The binder covered a mostly helical patch on a HEPN domain-containing protein from Pseudomonadota. In the starting model, it lay against a helix bearing small, aromatic and acidic residues and reached onto nearby loops.

Target sequence: MTPLRHELMLQEADTRLQAADKLRQAGDESDSAYLLRLLAFELLLKAALEKATGKSGTHHRYHDLFAQLPSTVQERLLSVASERIGPSALTSDPSGVLKDLGSNFIALRYPYEKYGHMTRSEYEQAGAAWVESGAEVASADYRYHPEELFGLTFALQQHLDAAHAPLGR

Starting minibinder, 77 residues: MKFNLTPKEAEALVDSMSSYQETEETKKAKKLLKKLAKAEVEDAEDYAYAITKLLKQVSPLKAENFQESFERIKARR

Structure prediction before any mutation:
């Protein structure tokens, strides 16, 4: 990995996070901000993997990419993320979180595949039905893991910034 | 007319109150959310206010996030 390649990967991730923040500040309720945050996470994960192994992944199976990191790096990232966000699914099932994040990158591109057979009335009531049933995470249409995504992104930024902090900041 | 919730609206409200360490306050907030989801549009704000008060006892940030999400969702009605 060249120094320029690494810097450009970090720059792209930061650009995506800033764009996501601007969308949320504007009150955007769509998945656009989330997808930008997910892409930023992917870029940081690939940067960490390339730093550790010399190769970045070419796919979106985040749990597989994360598992290729040295075990000490994996433990540090999970520890920093969990410290930042508190108790979460990262404590009990980090592999499941990563699998859900990878699945979301694919599934959220085609939401009409899940809802397009419904009438407008059925669609507008489906969330209420889920809430009525107890809003169990296992039956959610998407498992977004917003806190876990934030915590892992923060941990990756800290890990990568410590390695590339400019002299004389 | 009923307030109702799309899947993504429901997830936004539930995310605002989610916790892996449930408290009595979060349990009560979930019960009130069930009532909000079935409420008439003009009554939904009362349930949201009660939920916000419960969430303030757990985390001011969660309460603020819930209220912000509810106001955006209400505005589309």
């Amino acid at each position: 990995m060249t120094p320029l390649r690494h810097e450009l990967m970090l720059q792209e991730a930061d650009t995506r996070l800033q764009a996501a923040d601007k969308l949320r500040q504007a009150g955007d309720e769509s998945d656009s901000a989330y997808l930008l945050r997910l892409l930023a996470f992917e870029l940081l994960l690939k940067a960490a993997l390339e730093k550790a192994t010399g190769k970045s992944g070419t796919h979106h199976r985040y749990h597989d990419l994360f598992a290729q990191l040295p075990s000490t790096v994996q433990e540090r990232l999970l520890s920093v993320a969990s410290e930042r966000i508190g108790p979460s699914a990262l404590t009990s099932d980090p592999s499941g979180v990563l699998k859900d994040l990878g699945s979301n990158f694919i599934a959220l591109r085609y939401p009409y595949e899940k809802y397009g057979h419904m009438t407008r009335s059925e669609y507008e009531q489906a969330g209420a039905a889920w809430v009525e049933s107890g809003a169990e995470v296992a039956s959610a249409d998407y498992r977004y893991h917003p806190e876990e995504l934030f915590g892992l992104t923060f941990a990756l930024q800290q890990h990568l910034d410590a390695a590339h902090a400019p002299l004389g900041r | 007319m009923k307030f109702n919730l799309t899947p993504k609206e429901a997830e936004a409200l539930v995310d605002s109150m989610s916790s892996y360490q449930e408290t009595e306050e979060t349990k009560k907030a979930k019960k009130l959310l069930k009532k909000l989801a079935k409420a008439e549009v003009e009554d939904a704000e009362d349930y949201a206010y009660a939920i916000t008060k419960l969430l303030k006892q757990v985390s001011p940030l969660k309460a603020e996030n819930f209220q912000e999400s509810f106001e955006r969702i209400k505005a589309r009605r």

All structures and binding effects here were computed, and none was measured. Each candidate made one change to the baseline, meaning the best design up to that point.

## Candidate 1: L5M

Binder L5, in a loop, rested against target G127 and A128 and made backbone hydrogen bonds with both and with E124. The L5M variant was predicted to bind about equally well, so leucine stayed. Methionine kept those contacts and reached target V131. Elsewhere, binder R76 gained a salt bridge to target E124, while binder K38 lost its bridge to E132 and binder K34 left V131. The site apparently accepted another nonpolar side chain of similar size.

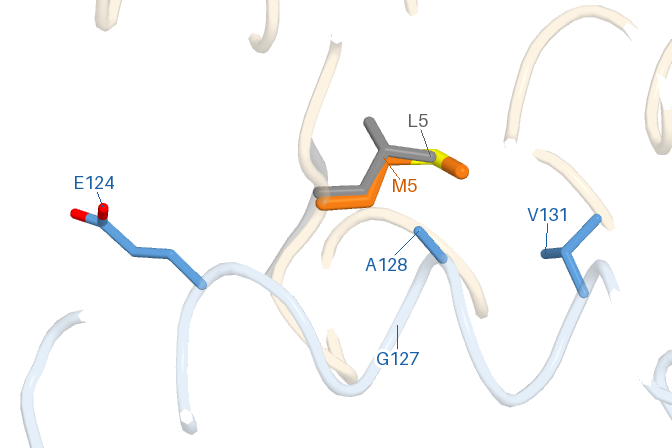
L5M beside target E124, G127, A128 and V131, with the old side chain gray, the new one orange and target residues blue. Here and below, any dashes link polar atoms that lie close in one sampled model; only those that persist from model to model count as bonds in the text.

## Candidate 2: A10Y

A10, in the binder's first helix, sat against target G127 and W130. A10Y was computed to be strongly unfavorable for binding, and the variant could not be placed reliably on the target. Glycine lets a partner helix come very close, which probably left no room for a tyrosine ring.

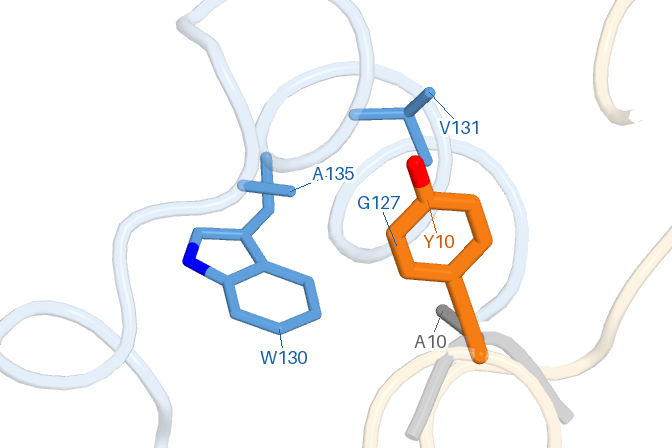
A10Y with target G127, W130, V131 and A135.

## Candidate 3: D15E

Binder D15, further along the first helix, only grazed target P146. The predicted affinity conferred by D15E exceeded that of the baseline, and the change was carried forward. Glutamate also just brushed P146, and binder E11 lost its hydrogen bonds to the backbone of target D141 and Y142. These contacts did not explain the gain.

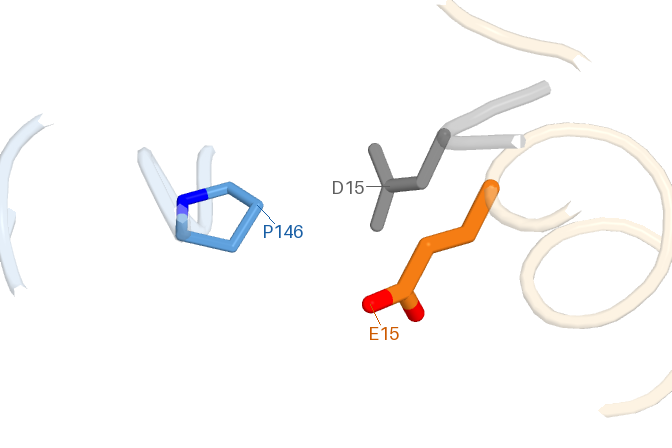
D15E near target P146.

## Candidate 4: P7Y

P7, early in the binder's first helix, nestled against target Y115, Y123 and A126. In modelled binding, P7Y made the binder far inferior to the baseline. No dependable bound arrangement emerged. Proline is compact and suits the start of a helix, so tyrosine may have spoiled both the fit and the local backbone shape.

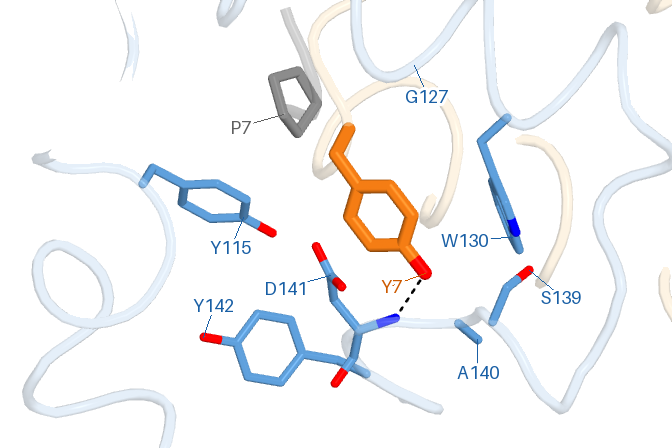
P7Y with target residues including Y115, G127, W130 and Y142.

## Candidate 5: L5N

Binder L5 combined packing on target G127 and A128 with backbone hydrogen bonds. The L5N variant was predicted to bind much worse than the baseline. Asparagine kept the backbone bonds but no longer packed against A128, although binder E15 settled onto target P146 and binder K62 paired with target E147. Since methionine had been tolerated, the likely cost was the loss of nonpolar surface.

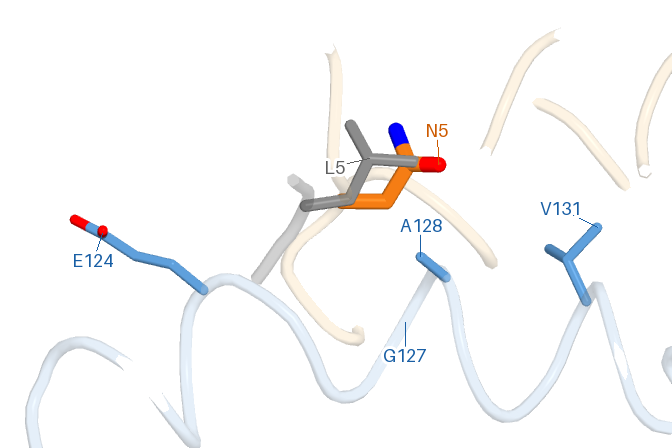
L5N with target E124, G127, A128 and V131.

## Candidate 6: L5Y

L5Y put an aromatic ring where the binder's leucine met target G127 and A128. It was computed to be highly unfavorable for binding. Tyrosine retained the old contacts and added target V131, while binder E15 and Y20 gained packing too. However, binder K34 left V131, and binder R72 lost its salt bridge to target E29. The rigid ring may have shifted the binder's seating in a way that the added contacts could not repay.

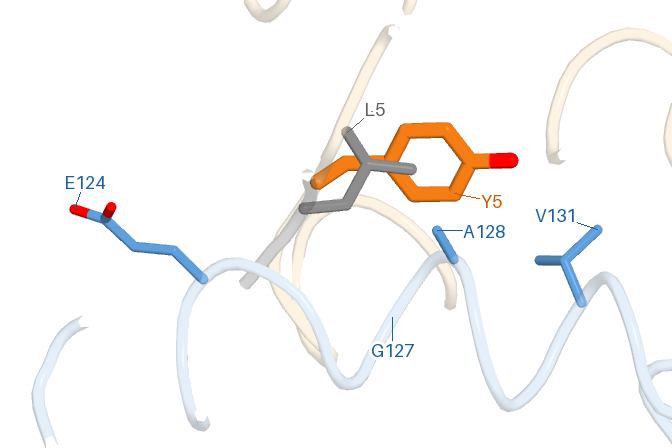
L5Y beside target E124, G127, A128 and V131.

## Candidate 7: V14Y

V14, on the binder's first helix, touched target W130 and A135. The affinity expected from V14Y trailed far behind that of the baseline. The model gave no trustworthy complex. Valine presumably filled a shallow space beside the tryptophan that could not hold a long aromatic side chain.

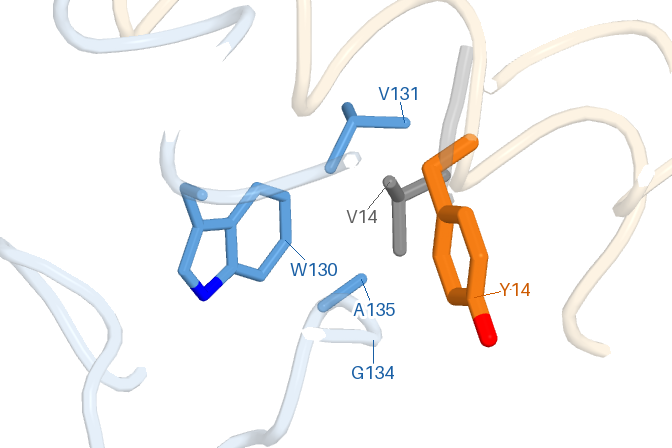
V14Y with target W130, V131, G134 and A135.

## Candidate 8: L5K

L5K placed a positive charge at the binder loop position covering target G127 and A128. In predicted binding, it left the binder far inferior to the baseline, with no reliable placement on the target. Lysine is flexible and unbranched like methionine, so the trouble was probably the cost of partly burying its charge.

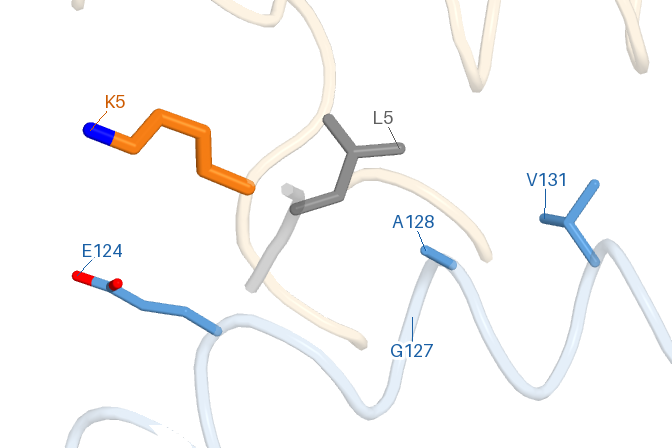
L5K near target E124, G127, A128 and V131.

## Candidate 9: K8H

In the baseline, K8 of the binder's first helix formed a salt bridge with target D31 and a hydrogen bond to Y144. The K8H variant was predicted to bind about equally well, and lysine was retained. Histidine traded those interactions for packing and a hydrogen bond with D31. Binder E15 also gained contact with target P146, while binder R72 stopped packing against E29. One polar partner for the aspartate seemed able to replace another.

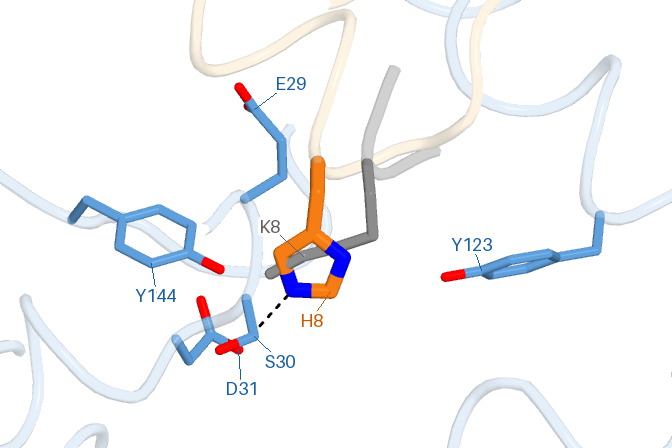
K8H with target E29, S30, D31, Y123 and Y144.

## Candidate 10: A37S

A37, in the binder's second helix, lay against target A128 and V131. A37S was computed to be favorable for binding and joined D15E in the baseline. Serine kept only the A128 contact and showed no new hydrogen bond to the target. It was evidently small enough to fit, but the contacts left the improvement unexplained.

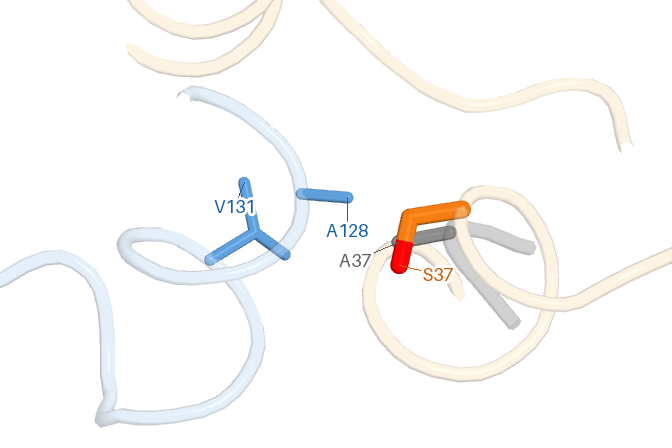
A37S beside target A128 and V131.

## Candidate 11: P7E

P7E replaced the binder proline that met target Y115, Y123 and A126 with an acidic residue. Its predicted affinity fell far short of the baseline's, and no convincing binding mode was found. With tyrosine and glutamate both faring badly, the simplest inference was that this site depended on proline's compact, rigid ring.

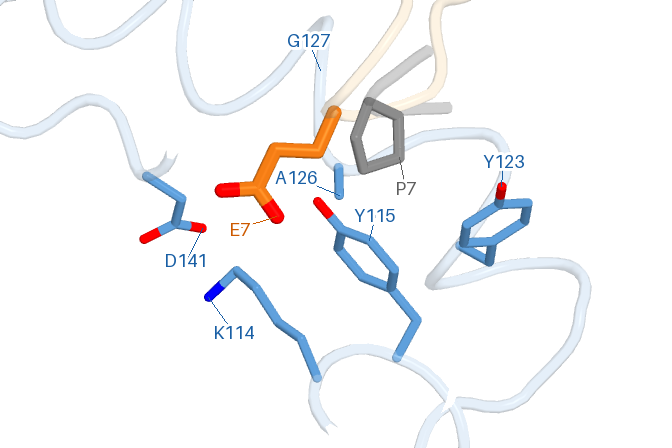
P7E with target residues including Y115, Y123, A126 and D141.

## Candidate 12: A12V

A12, in the binder's first helix, had no consistent contact with the target. In modelled binding, A12V made the binder superior to the baseline, which became A12V/D15E/A37S. Valine made only glancing contact with target E29, too little to explain the result. An effect on the binder's own packing was possible but was not shown.

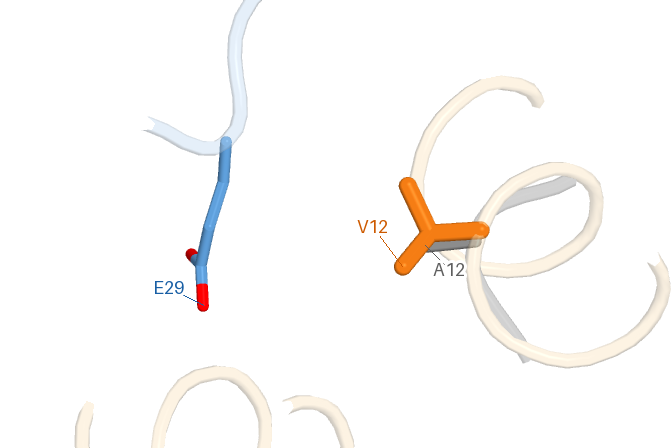
A12V near target E29.

## Candidate 13: E15Q

Binder E15 sat at the rim of the interface, just reaching target P146. The E15Q variant was expected to bind about as well as the baseline, so glutamate stayed. Glutamine lightly brushed target Y144 and P146. Because glutamate had beaten aspartate and glutamine matched it, length may have mattered more than charge here.

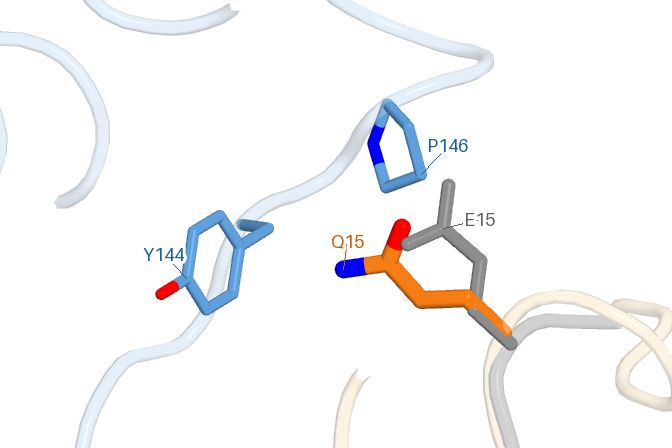
E15Q with target Y144 and P146.

## Candidate 14: L33W

L33, in the binder's second helix, leaned on target V131. L33W was predicted to be very unfavorable for binding, and the binder's position became uncertain. Leucine against valine is a close aliphatic pairing, and the much larger indole probably could not fit into it.

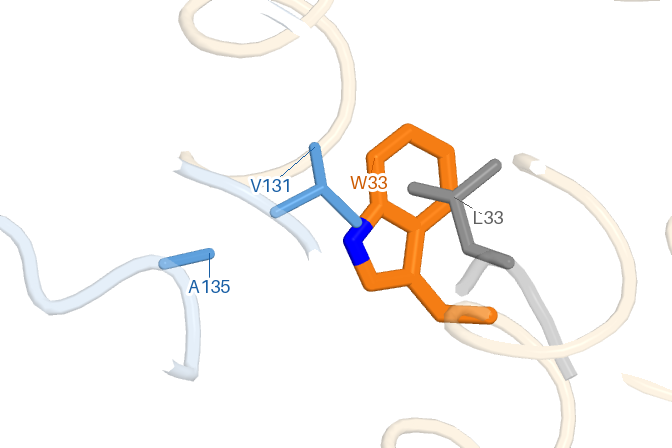
L33W beside target V131 and A135.

## Candidate 15: A10E

A10E put a carboxylate where the binder's alanine faced target G127 and W130. The computed affinity trailed that of the baseline by a wide margin. No credible complex was obtained. As with tyrosine, crowding was the likely problem, perhaps worsened by taking a charged group away from water.

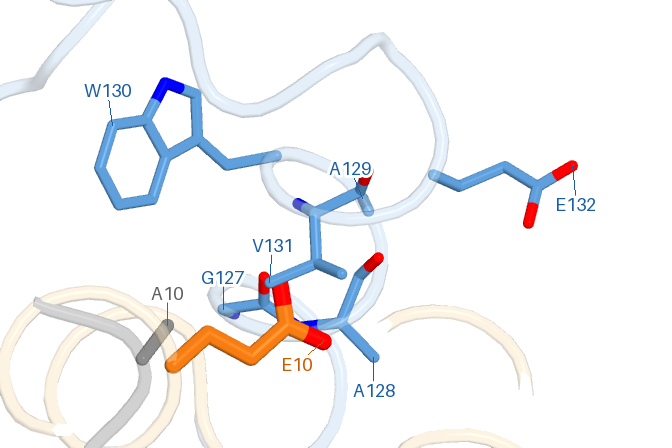
The A10E variant laid onto the earlier design's pose, with target G127 through E132.

## Candidate 16: L33F

L33F swapped the binder leucine touching target V131 for phenylalanine. In predicted binding, it made the binder greatly inferior to the baseline. The ring still met V131, and binder S37, Y20 and K62 gained contacts with target V131, S92 and E147, respectively. Meanwhile, binder N4 lost target Q125 and binder K34 lost V131. Together with L33W, this suggested that aromatic bulk disturbed the fit even when a complex could be modelled.

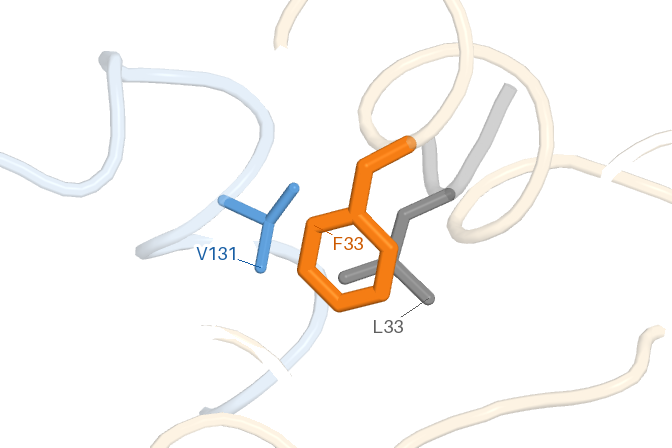
L33F against target V131.

## Candidate 17: A10I

A10I set a branched nonpolar side chain at the binder position next to target G127 and W130. The variant was predicted to bind far worse, and it could not be positioned with any certainty. Aromatic, acidic and aliphatic replacements had now fared alike, pointing to size as the probable constraint.

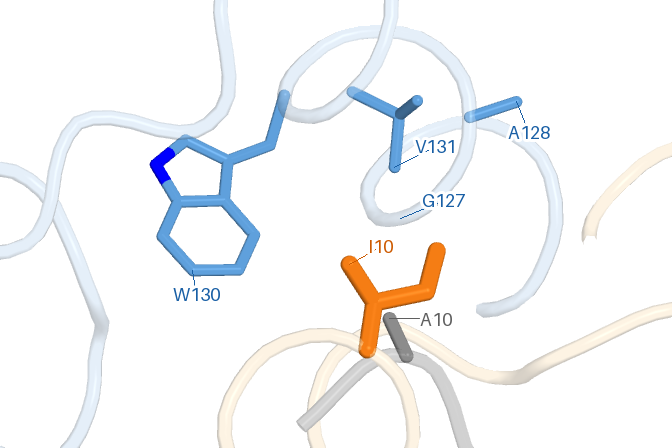
A10I with target G127, A128, W130 and V131.

## Candidate 18: R72H

R72, in the binder's fourth helix, lay along target loop residues G27 and E29. R72H was computed to be neutral for binding and was not adopted. Histidine kept both contacts and hydrogen-bonded to E29. Binder Y20 also gained a hydrogen bond to target S92, and binder K62 a salt bridge to target E147. This edge position apparently did not require arginine.

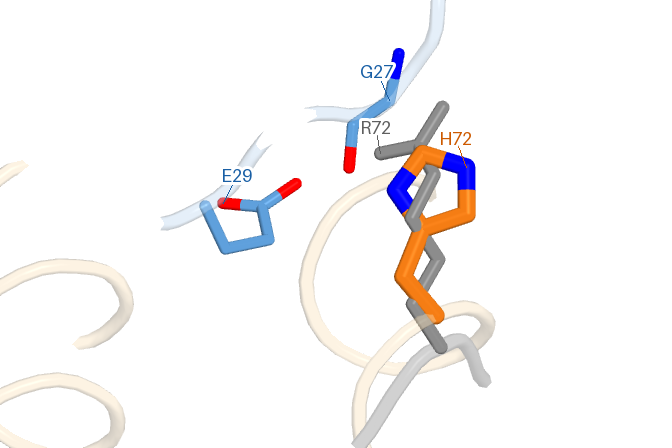
R72H near target G27 and E29.

## The resulting design and what the target favored

The best design was A12V/D15E/A37S. Its predicted binding was far better than that of the starting design, and its interface was modelled with confidence.

Final sequence: MKFNLTPKEAEVLVESMSSYQETEETKKAKKLLKKLSKAEVEDAEDYAYAITKLLKQVSPLKAENFQESFERIKARR

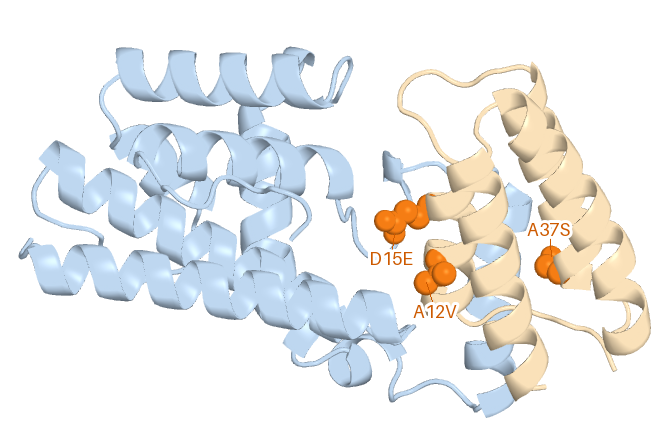
The final complex, with the target pale blue, the binder pale orange and the side chains changed by A12V/D15E/A37S as orange spheres.

The predictions favored a close fit of compact side chains around the target helix spanning Y123 to E132. On the binder, that meant a tiny residue at position 10 against target G127 and W130, proline at 7 against target Y115, Y123 and A126, and modest aliphatic residues at 14 and 33 against target W130 and V131, respectively. Binder position 5 did best with leucine or methionine, and its backbone hydrogen bonds alone were not enough.

Around that core there was more freedom. Binder positions 8 and 72, facing target D31 and E29, accepted histidine in place of lysine or arginine. Binder K38 and R76 formed salt bridges with target E132 and E29, though neither was varied. The predicted gains came from small changes to the binder: valine at 12, glutamate at 15 (matched by glutamine) and serine at 37, none with a clear explanation in the contacts.

The changes to avoid, by these predictions, were aromatic rings at binder positions 5, 7, 10, 14 and 33, polar or charged residues at 5 and 7, and added bulk at 10. Extra contacts did not in themselves signal better predicted binding.